# Editing a nanobody against a Microbacteriaceae response regulator

The target was a response regulator transcription factor from Microbacteriaceae, possibly a single domain of it.

Target sequence: LIATAAPHLGGRQTDDAERALADLTAREREIFQLIGQGRTNGEIAAALHLSDSTVKAHVGRVLSKLELRNRVDAVIRAYELGVVGH

Starting nanobody, numbered sequentially along the chain: QVQLVESGGGLVQAGGSLRLSCAASGFTSNIIAVRWYRQAPGKEREWVAAINSDDGYTYYADSVKGRFTISRDNAKNTVYLQMNSLKPEDTAVYYCNVKKLISEDYSADYWGQGTQVTVSA

Co-folded model of the target and the binder:
């Protein structure tokens, strides 16, 4: 776990982010970690033995649950929350 | 189908400690996370802490970080909230909540009845 360098997020935004992360399903967490490691949807599909469309749906749910606009924001958030390298 | 029973609440002076327990029974498979919420009179229920069932990682609201610790004992199907350095603003009914996966895309919440924590100045 590499959480010591995570930036501080204040107040309600921090609580919402922490709550959302805690509520990811096992599959969503796997996908979020792989996104943070820089994997493409195709690489994720291969690693998890899923179709590309299934991965795309899961990525969308992760972005929605974590209130992220795009994949770049998801990579940044994964580092901020210390989930890269799990 | 999941039943949750909280215990351990009470009256304590500021600076004191309490340990809350949430015992789960019934159909406890596919639990994603166990959470603690609290609700003070006249306020909205607010999230306090969570533990993810898959990896055991713990998460905390900013207002309780460093003072509260969530932990679990899987053999007893029980989750604990150790509350240290309590403040009057921690006074609330504390609720245990379980988020359980029902299908790949849907989860449901189950709640206990709550336990009162009162912190006097």
């Amino acid at each position: 776990l590499i959480a010591t360098a995570a930036p501080h997020l204040g107040g309600r935004q921090t609580d919402d982010a922490e709550r959302a992360l805690a509520d990811l399903t096992a599959r969503e967490r796997e996908i979020f970690q792989l996104i943070g490691q820089g994997r493409t949807n195709g690489e994720i599909a291969a690693a998890l033995h899923l179709s590309d469309s299934t991965v795309k749906a899961h990525v969308g749910r992760v972005l929605s649950k974590l209130e992220l606009r795009n994949r770049v924001d998801a990579v940044i958030r994964a580092y901020e929350l210390g989930v890269v390298g799990h | 189908q999941v039943q949750l029973v909280e215990s351990g609440g009470g009256l304590v002076q500021a600076g004191g400690s309490l340990r809350l327990s949430c015992a789960a029974s019934g159909f406890t498979s596919n639990i994603i996370a166990v959470r603690w919420y609290r609700q003070a009179p006249g306020k909205e229920r607010e999230w306090v802490a969570a533990i993810n069932s898959d990896d055991g990682y713990t998460y905390y609201a900013d207002s309780v970080k460093g003072r509260f610790t969530i932990s679990r004992d899987n053999a007893k199907n029980t989750v604990y909230l150790q509350m240290n350095s309590l403040k009057p603003e921690d006074t609330a009914v504390y609720y245990c909540n379980v988020k359980k996966l029902i299908s790949e895309d849907y989860s449901a919440d189950y709640w206990g009845q709550g336990t009162q924590v009162t912190v006097s100045a």

All structures and outcomes here were computed, and none was measured in the laboratory.

## Round 1: Ile32 to Glu, Tyr57 to Ser

The calculation disfavored editing Ile32 to Glu (CDR1) and Tyr57 to Ser (CDR2). Ile32 had rested against target Asp23, whereas glutamate, perhaps repelled by that acid, only grazed target Thr25 and Lys65. Serine gave up the tyrosine's hydrogen bond and packing with target His86. The starting design remained the incumbent.

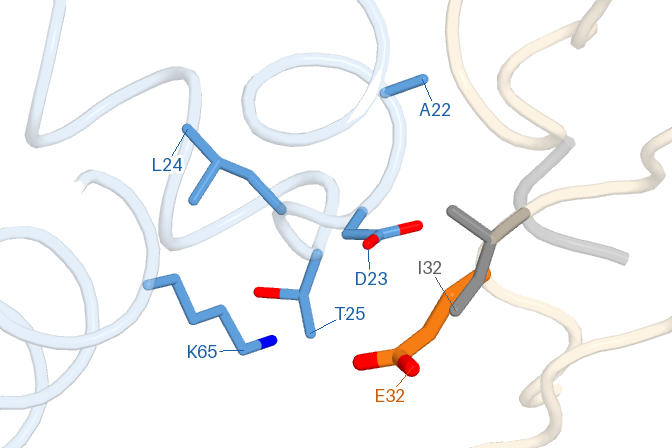
Ile32 to Glu near target Asp23, Thr25 and Lys65, with the old side chain gray, the new one orange and target residues blue. These views use one predicted model apiece and draw its polar contacts as dashes; the text goes by what most predictions agree on, which may be fewer bonds.

## Round 2: Arg35 to Gly, Tyr59 to Asp

Arg35 to Gly (CDR1) with Tyr59 to Asp (CDR2) was strongly disfavored, yielding no reliable pose. Arg35 had formed a salt bridge with target Asp23. Tyr59 had covered target Glu18, Leu21 and Ala22 and hydrogen-bonded to target Arg29. Either loss could have been responsible.

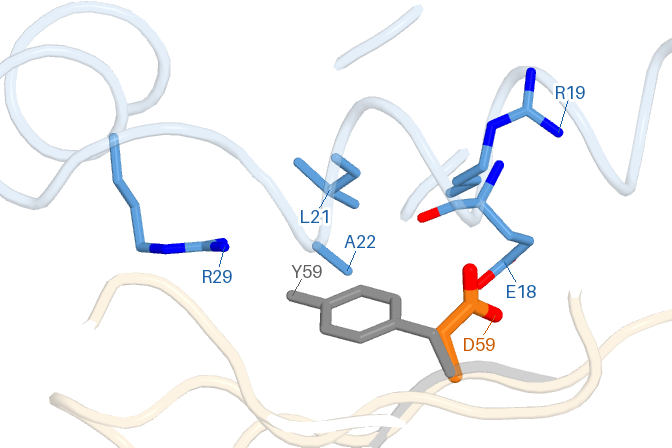
Tyr59 to Asp, overlaid on the earlier pose, near target Glu18, Leu21, Ala22 and Arg29.

## Round 3: Arg35 to Gln, Tyr59 to Phe

Pairing Arg35 to Gln with Tyr59 to Phe was also heavily disfavored, and the binder could not be placed with confidence. Phenylalanine retained the ring but lacked the hydroxyl, while neutral glutamine could not form a salt bridge with target Asp23.

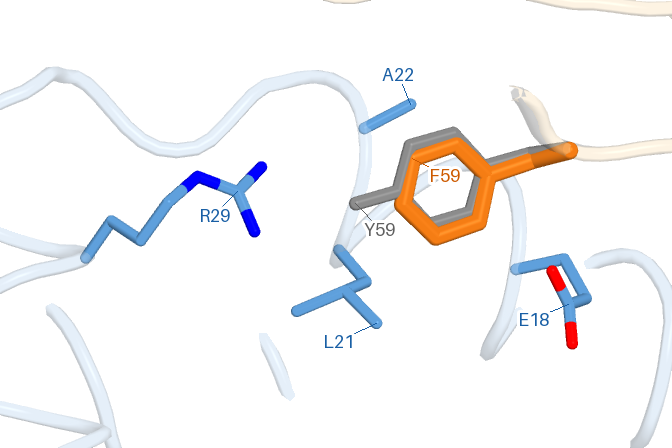
Tyr59 to Phe, overlaid on the earlier pose, near target Glu18, Leu21, Ala22 and Arg29.

## Round 4: Ile32 to Ser, Asn52 to Phe

The calculation strongly disfavored Ile32 to Ser with Asn52 to Phe (CDR2) and found no dependable pose. Asn52 had hydrogen-bonded to the backbone of target Ala22, which a phenyl ring cannot do. Serine also offered less surface to target Asp23.

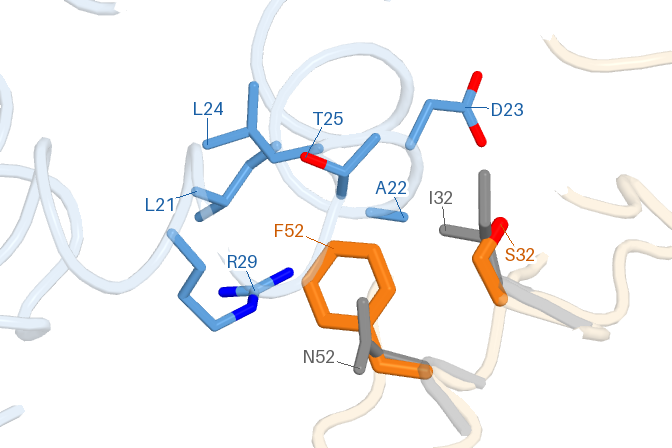
Asn52 to Phe and Ile32 to Ser, overlaid on the earlier pose, near target Ala22 and Asp23.

## Round 5: Ala33 to Trp, Lys99 to Tyr

Ala33 to Trp (CDR1) and Lys99 to Tyr (CDR3) were together sharply disfavored, leaving the complex uncertain. Ala33 had sat just within reach of target Ala22 and Asp23, and Lys99 had leaned on that aspartate. The aromatic replacements may have crowded this spot.

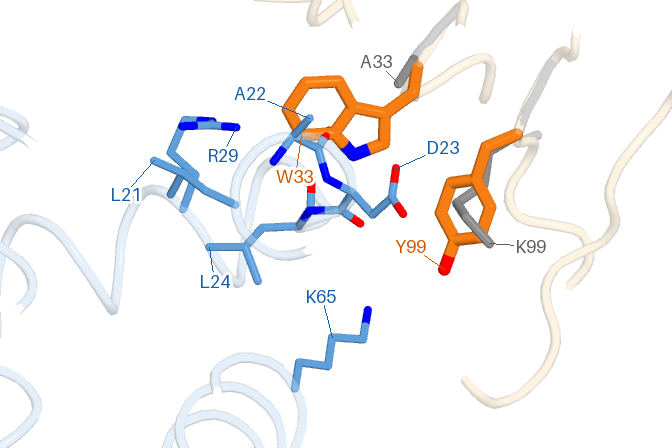
Ala33 to Trp and Lys99 to Tyr, overlaid on the earlier pose, near target Ala22 and Asp23.

## Round 6: Tyr57 to Arg, Lys99 to Leu

Tyr57 to Arg with Lys99 to Leu was disfavored by a wide margin, without a credible pose. The edits removed the ring that met target His86 and a positive charge beside target Asp23. The new arginine may also have been repelled by target Arg29.

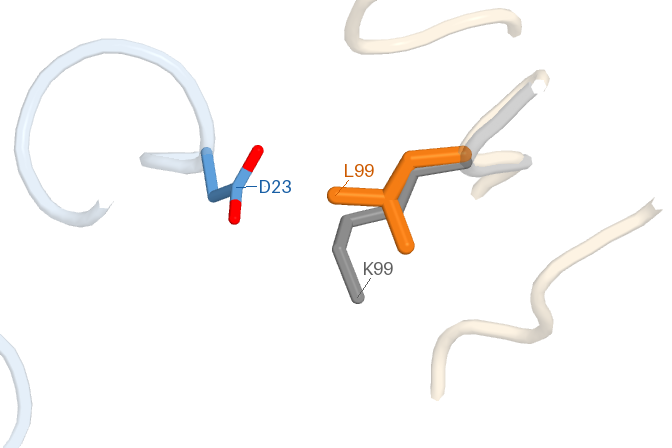
Lys99 to Leu, overlaid on the earlier pose, beside target Asp23.

## Round 7: Ala33 to Arg, Tyr57 to Arg

The calculation heavily disfavored Ala33 to Arg with Tyr57 to Arg, and no trustworthy pose emerged. Although its charge complemented target Asp23, arginine may have been too long for the alanine's space. The edit at position 57 could equally have been the cause.

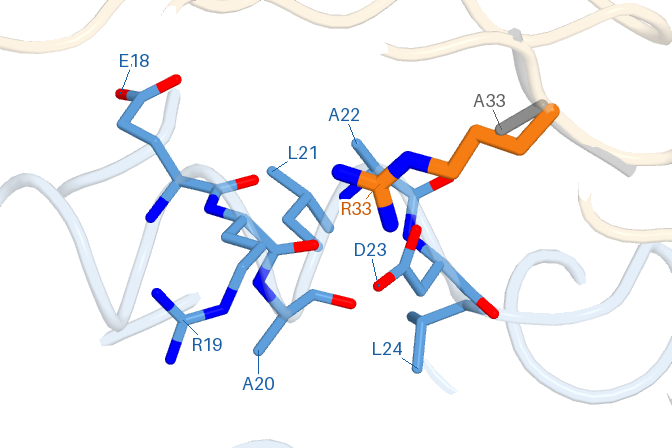
Ala33 to Arg, overlaid on the earlier pose, near target Ala22 and Asp23.

## Round 8: Tyr59 to Phe, Lys99 to His

Tyr59 to Phe with Lys99 to His was favored by the calculation and became the incumbent. Phe59 still covered target Glu18, Leu21 and Ala22 but lost the hydrogen bond to target Arg29, and His99 only brushed target Asp23. Binder Asp54 settled against target Thr25, while binder Asp105 lost its salt bridge to target Arg61.

These contacts did not readily explain the gain. Since Phe59 was tolerated here, losing Arg35 was the likelier problem in round 3.

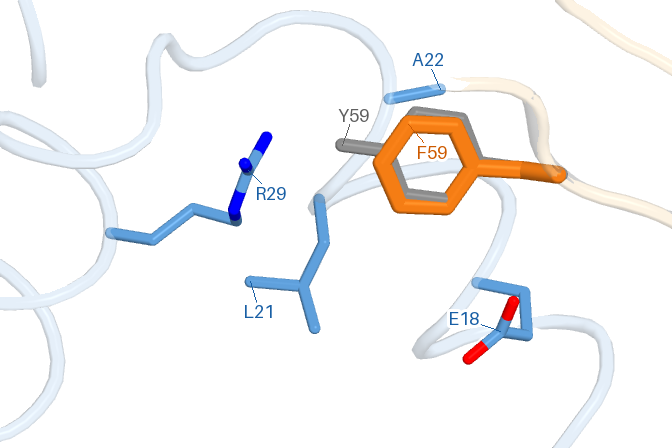
Tyr59 to Phe near target Glu18, Leu21, Ala22 and Arg29, with the old binder overlaid on the new pose.

## Round 9: Tyr57 to Asp, Asp105 to Ile

The calculation favored Tyr57 to Asp with Asp105 to Ile (CDR3), and both were carried forward. In the incumbent, Tyr57 had only skimmed target Arg29. Asp57 formed a salt bridge with it, taking over from binder Asp55, which now lay against target Thr25. Ile105, like its predecessor, scarcely reached target Ser64. The new charge pairing was a plausible source of the gain, though it was not isolated.

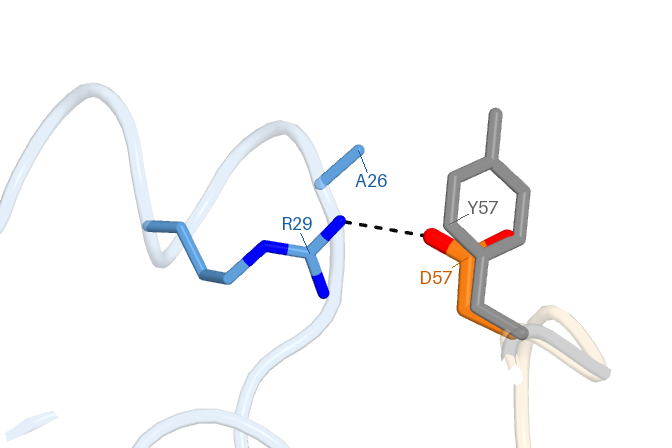
Tyr57 to Asp near target Ala26 and Arg29.

## Round 10: Glu104 to Phe, Ser107 to Thr

Glu104 to Phe and Ser107 to Thr, both in CDR3, were favored and entered the incumbent. Position 104 traded a backbone hydrogen bond with target Ser64 for packing against it. Thr107 kept the serine's hydrogen bond to target Glu67 and added packing and a backbone hydrogen bond there. Binder Ile105 also settled onto target Glu67 and Arg69.

The added nonpolar surface probably seated CDR3 more snugly, although binder Asp54 now sat near the like charge of target Glu28.

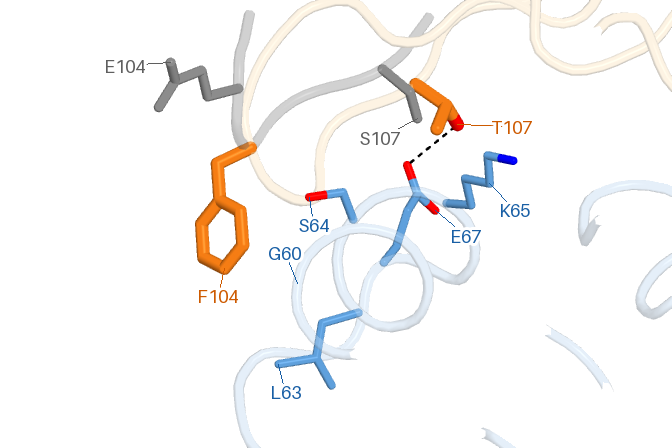
Ser107 to Thr and Glu104 to Phe near target Ser64 and Glu67.

## Round 11: Ile32 to Gln, Tyr106 to Lys

Ile32 to Gln with Tyr106 to Lys (CDR3) was disfavored. Glutamine preserved the packing on target Asp23 and Lys65, and lysine, like tyrosine, stayed peripheral to target Glu67. Binder Asp54 moved clear of target Glu28 but lost its salt bridge to target Arg61, which may have been the cost.

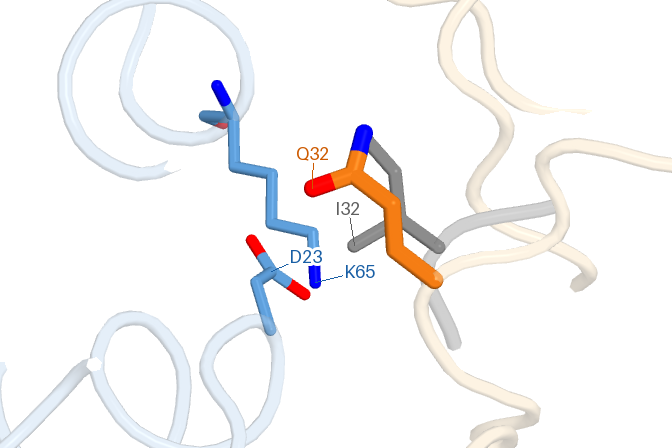
Ile32 to Gln beside target Asp23 and Lys65.

## Round 12: Arg35 to Tyr, Asp54 to Leu

The calculation strongly disfavored Arg35 to Tyr with Asp54 to Leu (CDR2), giving no convincing pose. Arg35 had paired with target Asp23, and Asp54 with target Arg61 and Lys65. These salt bridges apparently mattered more than relieving the like-charge approaches to target Arg19 and Glu28.

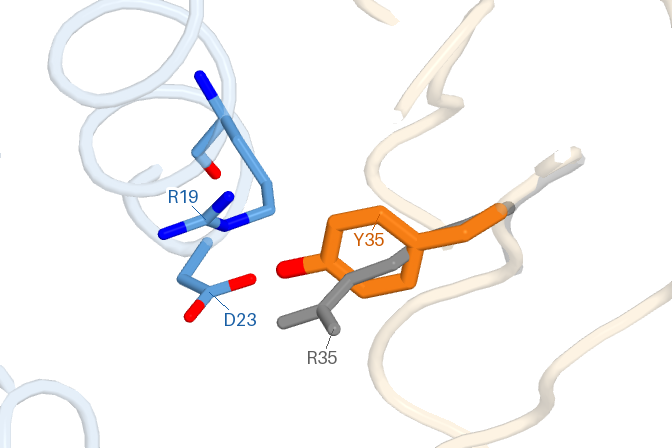
Arg35 to Tyr, overlaid on the earlier pose, near target Arg19 and Asp23.

## Round 13: Asp57 to Phe, His99 to Asn

Asp57 to Phe with His99 to Asn was markedly disfavored. Phenylalanine hardly met target Arg29, and binder Asp55 resumed the salt bridge, apparently an inadequate substitute. Asn99 remained marginal to target Asp23, while binder Asn52 lost its hydrogen bond to that residue's backbone.

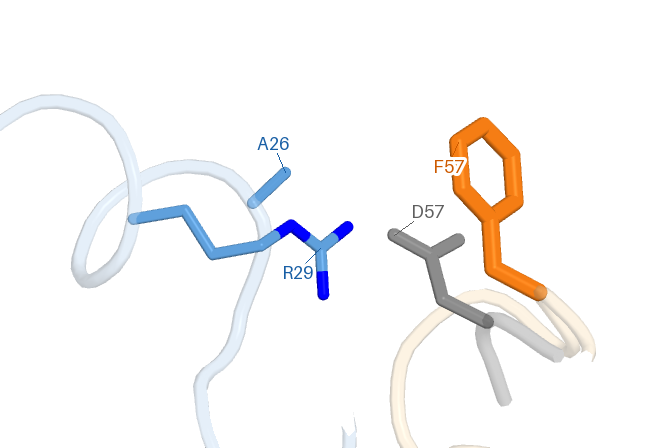
Asp57 to Phe near target Ala26 and Arg29.

## Round 14: Ile105 to Asp, Thr107 to Ser

Reverting Ile105 to Asp and Thr107 to Ser was disfavored. Ile105 had spanned target Glu67, Leu68 and Arg69, whereas aspartate only grazed the similarly charged Glu67. Serine kept the hydrogen bonding to target Glu67 but not the packing, suggesting that nonpolar contact mattered here.

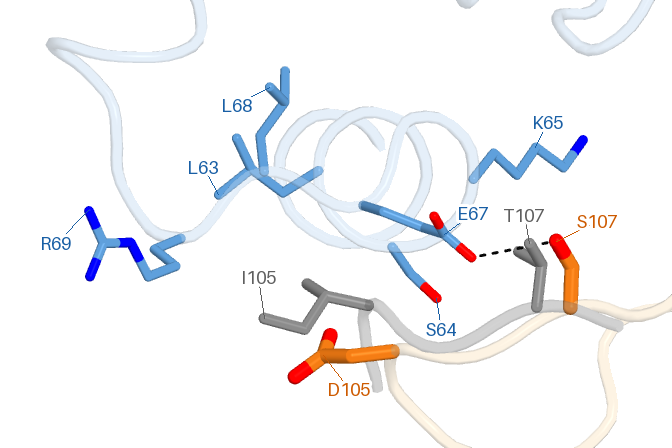
Ile105 to Asp and Thr107 to Ser near target Glu67, Leu68 and Arg69.

## Round 15: Ile32 to Val, Asp57 to Gln

The calculation disfavored Ile32 to Val with Asp57 to Gln by a large margin. Valine still rested on target Asp23 and Lys65, but glutamine reduced the salt bridge with target Arg29 to a hydrogen bond. Binder Arg35 also parted from target Arg19. The missing charge at position 57 was a likely contributor.

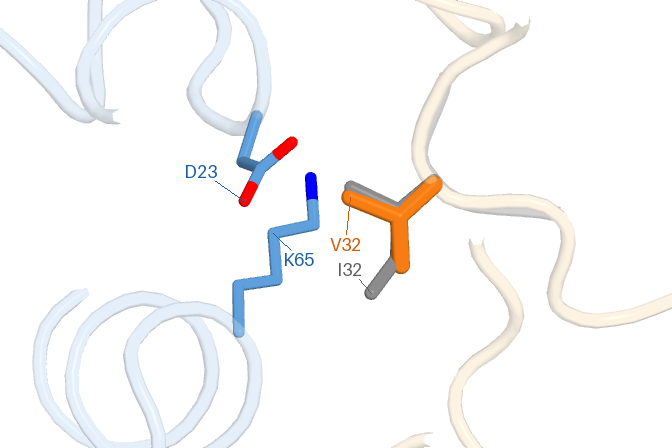
Ile32 to Val beside target Asp23 and Lys65.

## Round 16: Phe59 to Leu, Thr107 to Asp

Phe59 to Leu with Thr107 to Asp was heavily disfavored and produced no reliable complex. Leucine lacked the flat ring that had covered target Leu21, Ala22 and Arg29, and aspartate would have faced the negative charge of target Glu67.

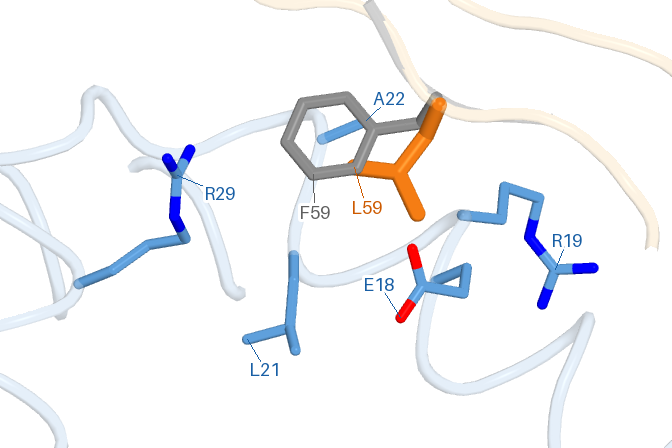
Phe59 to Leu, overlaid on the earlier pose, near target Leu21, Ala22 and Arg29.

## Round 17: Arg35 to Phe, Asp57 to Ala

Arg35 to Phe with Asp57 to Ala was strongly disfavored, and the pose became uncertain. Neither replacement carried a charge, so the salt bridges to target Asp23 and Arg29 could not form.

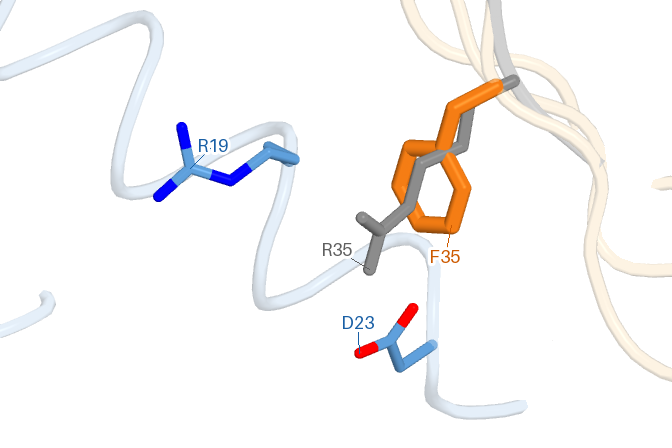
Arg35 to Phe, overlaid on the earlier pose, near target Arg19 and Asp23.

## Round 18: Asp55 to Glu, Tyr106 to Ser

The calculation sharply disfavored Asp55 to Glu (CDR2) with Tyr106 to Ser. Glutamate kept the packing on target Thr25 and the hydrogen bond to the backbone of target Ala26. Serine, like tyrosine, only brushed target Glu67. The contacts did not explain so large a decline.

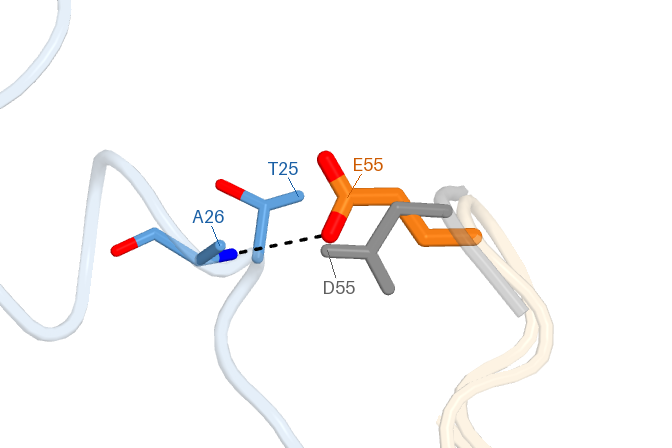
Asp55 to Glu near target Thr25 and Ala26.

## The final design

The round 10 incumbent was the best overall, strongly favored over the start and modelled with a confident interface. It carried Tyr57 to Asp, Tyr59 to Phe, Lys99 to His, Glu104 to Phe, Asp105 to Ile and Ser107 to Thr.

Final sequence: QVQLVESGGGLVQAGGSLRLSCAASGFTSNIIAVRWYRQAPGKEREWVAAINSDDGDTFYADSVKGRFTISRDNAKNTVYLQMNSLKPEDTAVYYCNVHKLISFIYTADYWGQGTQVTVSA

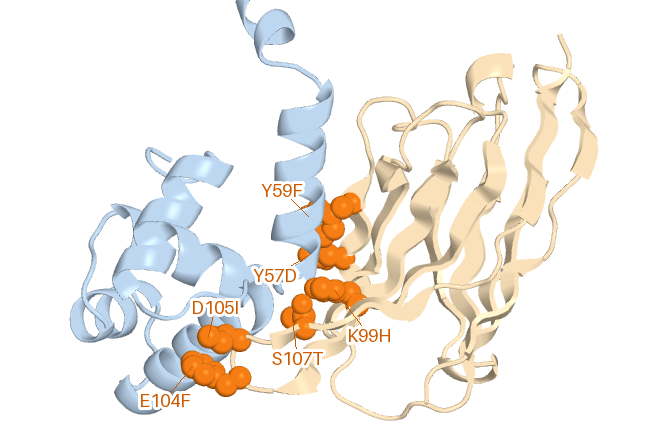
The final complex, with the target pale blue, the binder pale orange and side chains that differ from the start as orange spheres.

## What the target wants from a binder

The predictions favored complementary charges: binder Arg35 against target Asp23, binder Asp54 against target Arg61 and Lys65, and binder Asp57 against target Arg29. Between them, binder Asn52 supplied a small polar side chain for the backbone of target Ala22 to Leu24.

Packing called for an aromatic ring at binder position 59 over target Leu21 and Ala22, while framework Trp47, never edited, lay on target Asp15, Glu18 and Arg19. In CDR3, the predictions favored Phe104, Ile105 and Thr107, which offered nonpolar surface along target Ser64 to Arg69, with threonine also hydrogen-bonding to target Glu67.

The predictions argued against removing those charges, enlarging binder Ala33 or Asn52, and placing acids beside target Glu67. Replacements of binder Ile32, Asp55 and Tyr106 also appeared only in disfavored designs. Because every round paired its edits, these preferences for individual positions remained inferences.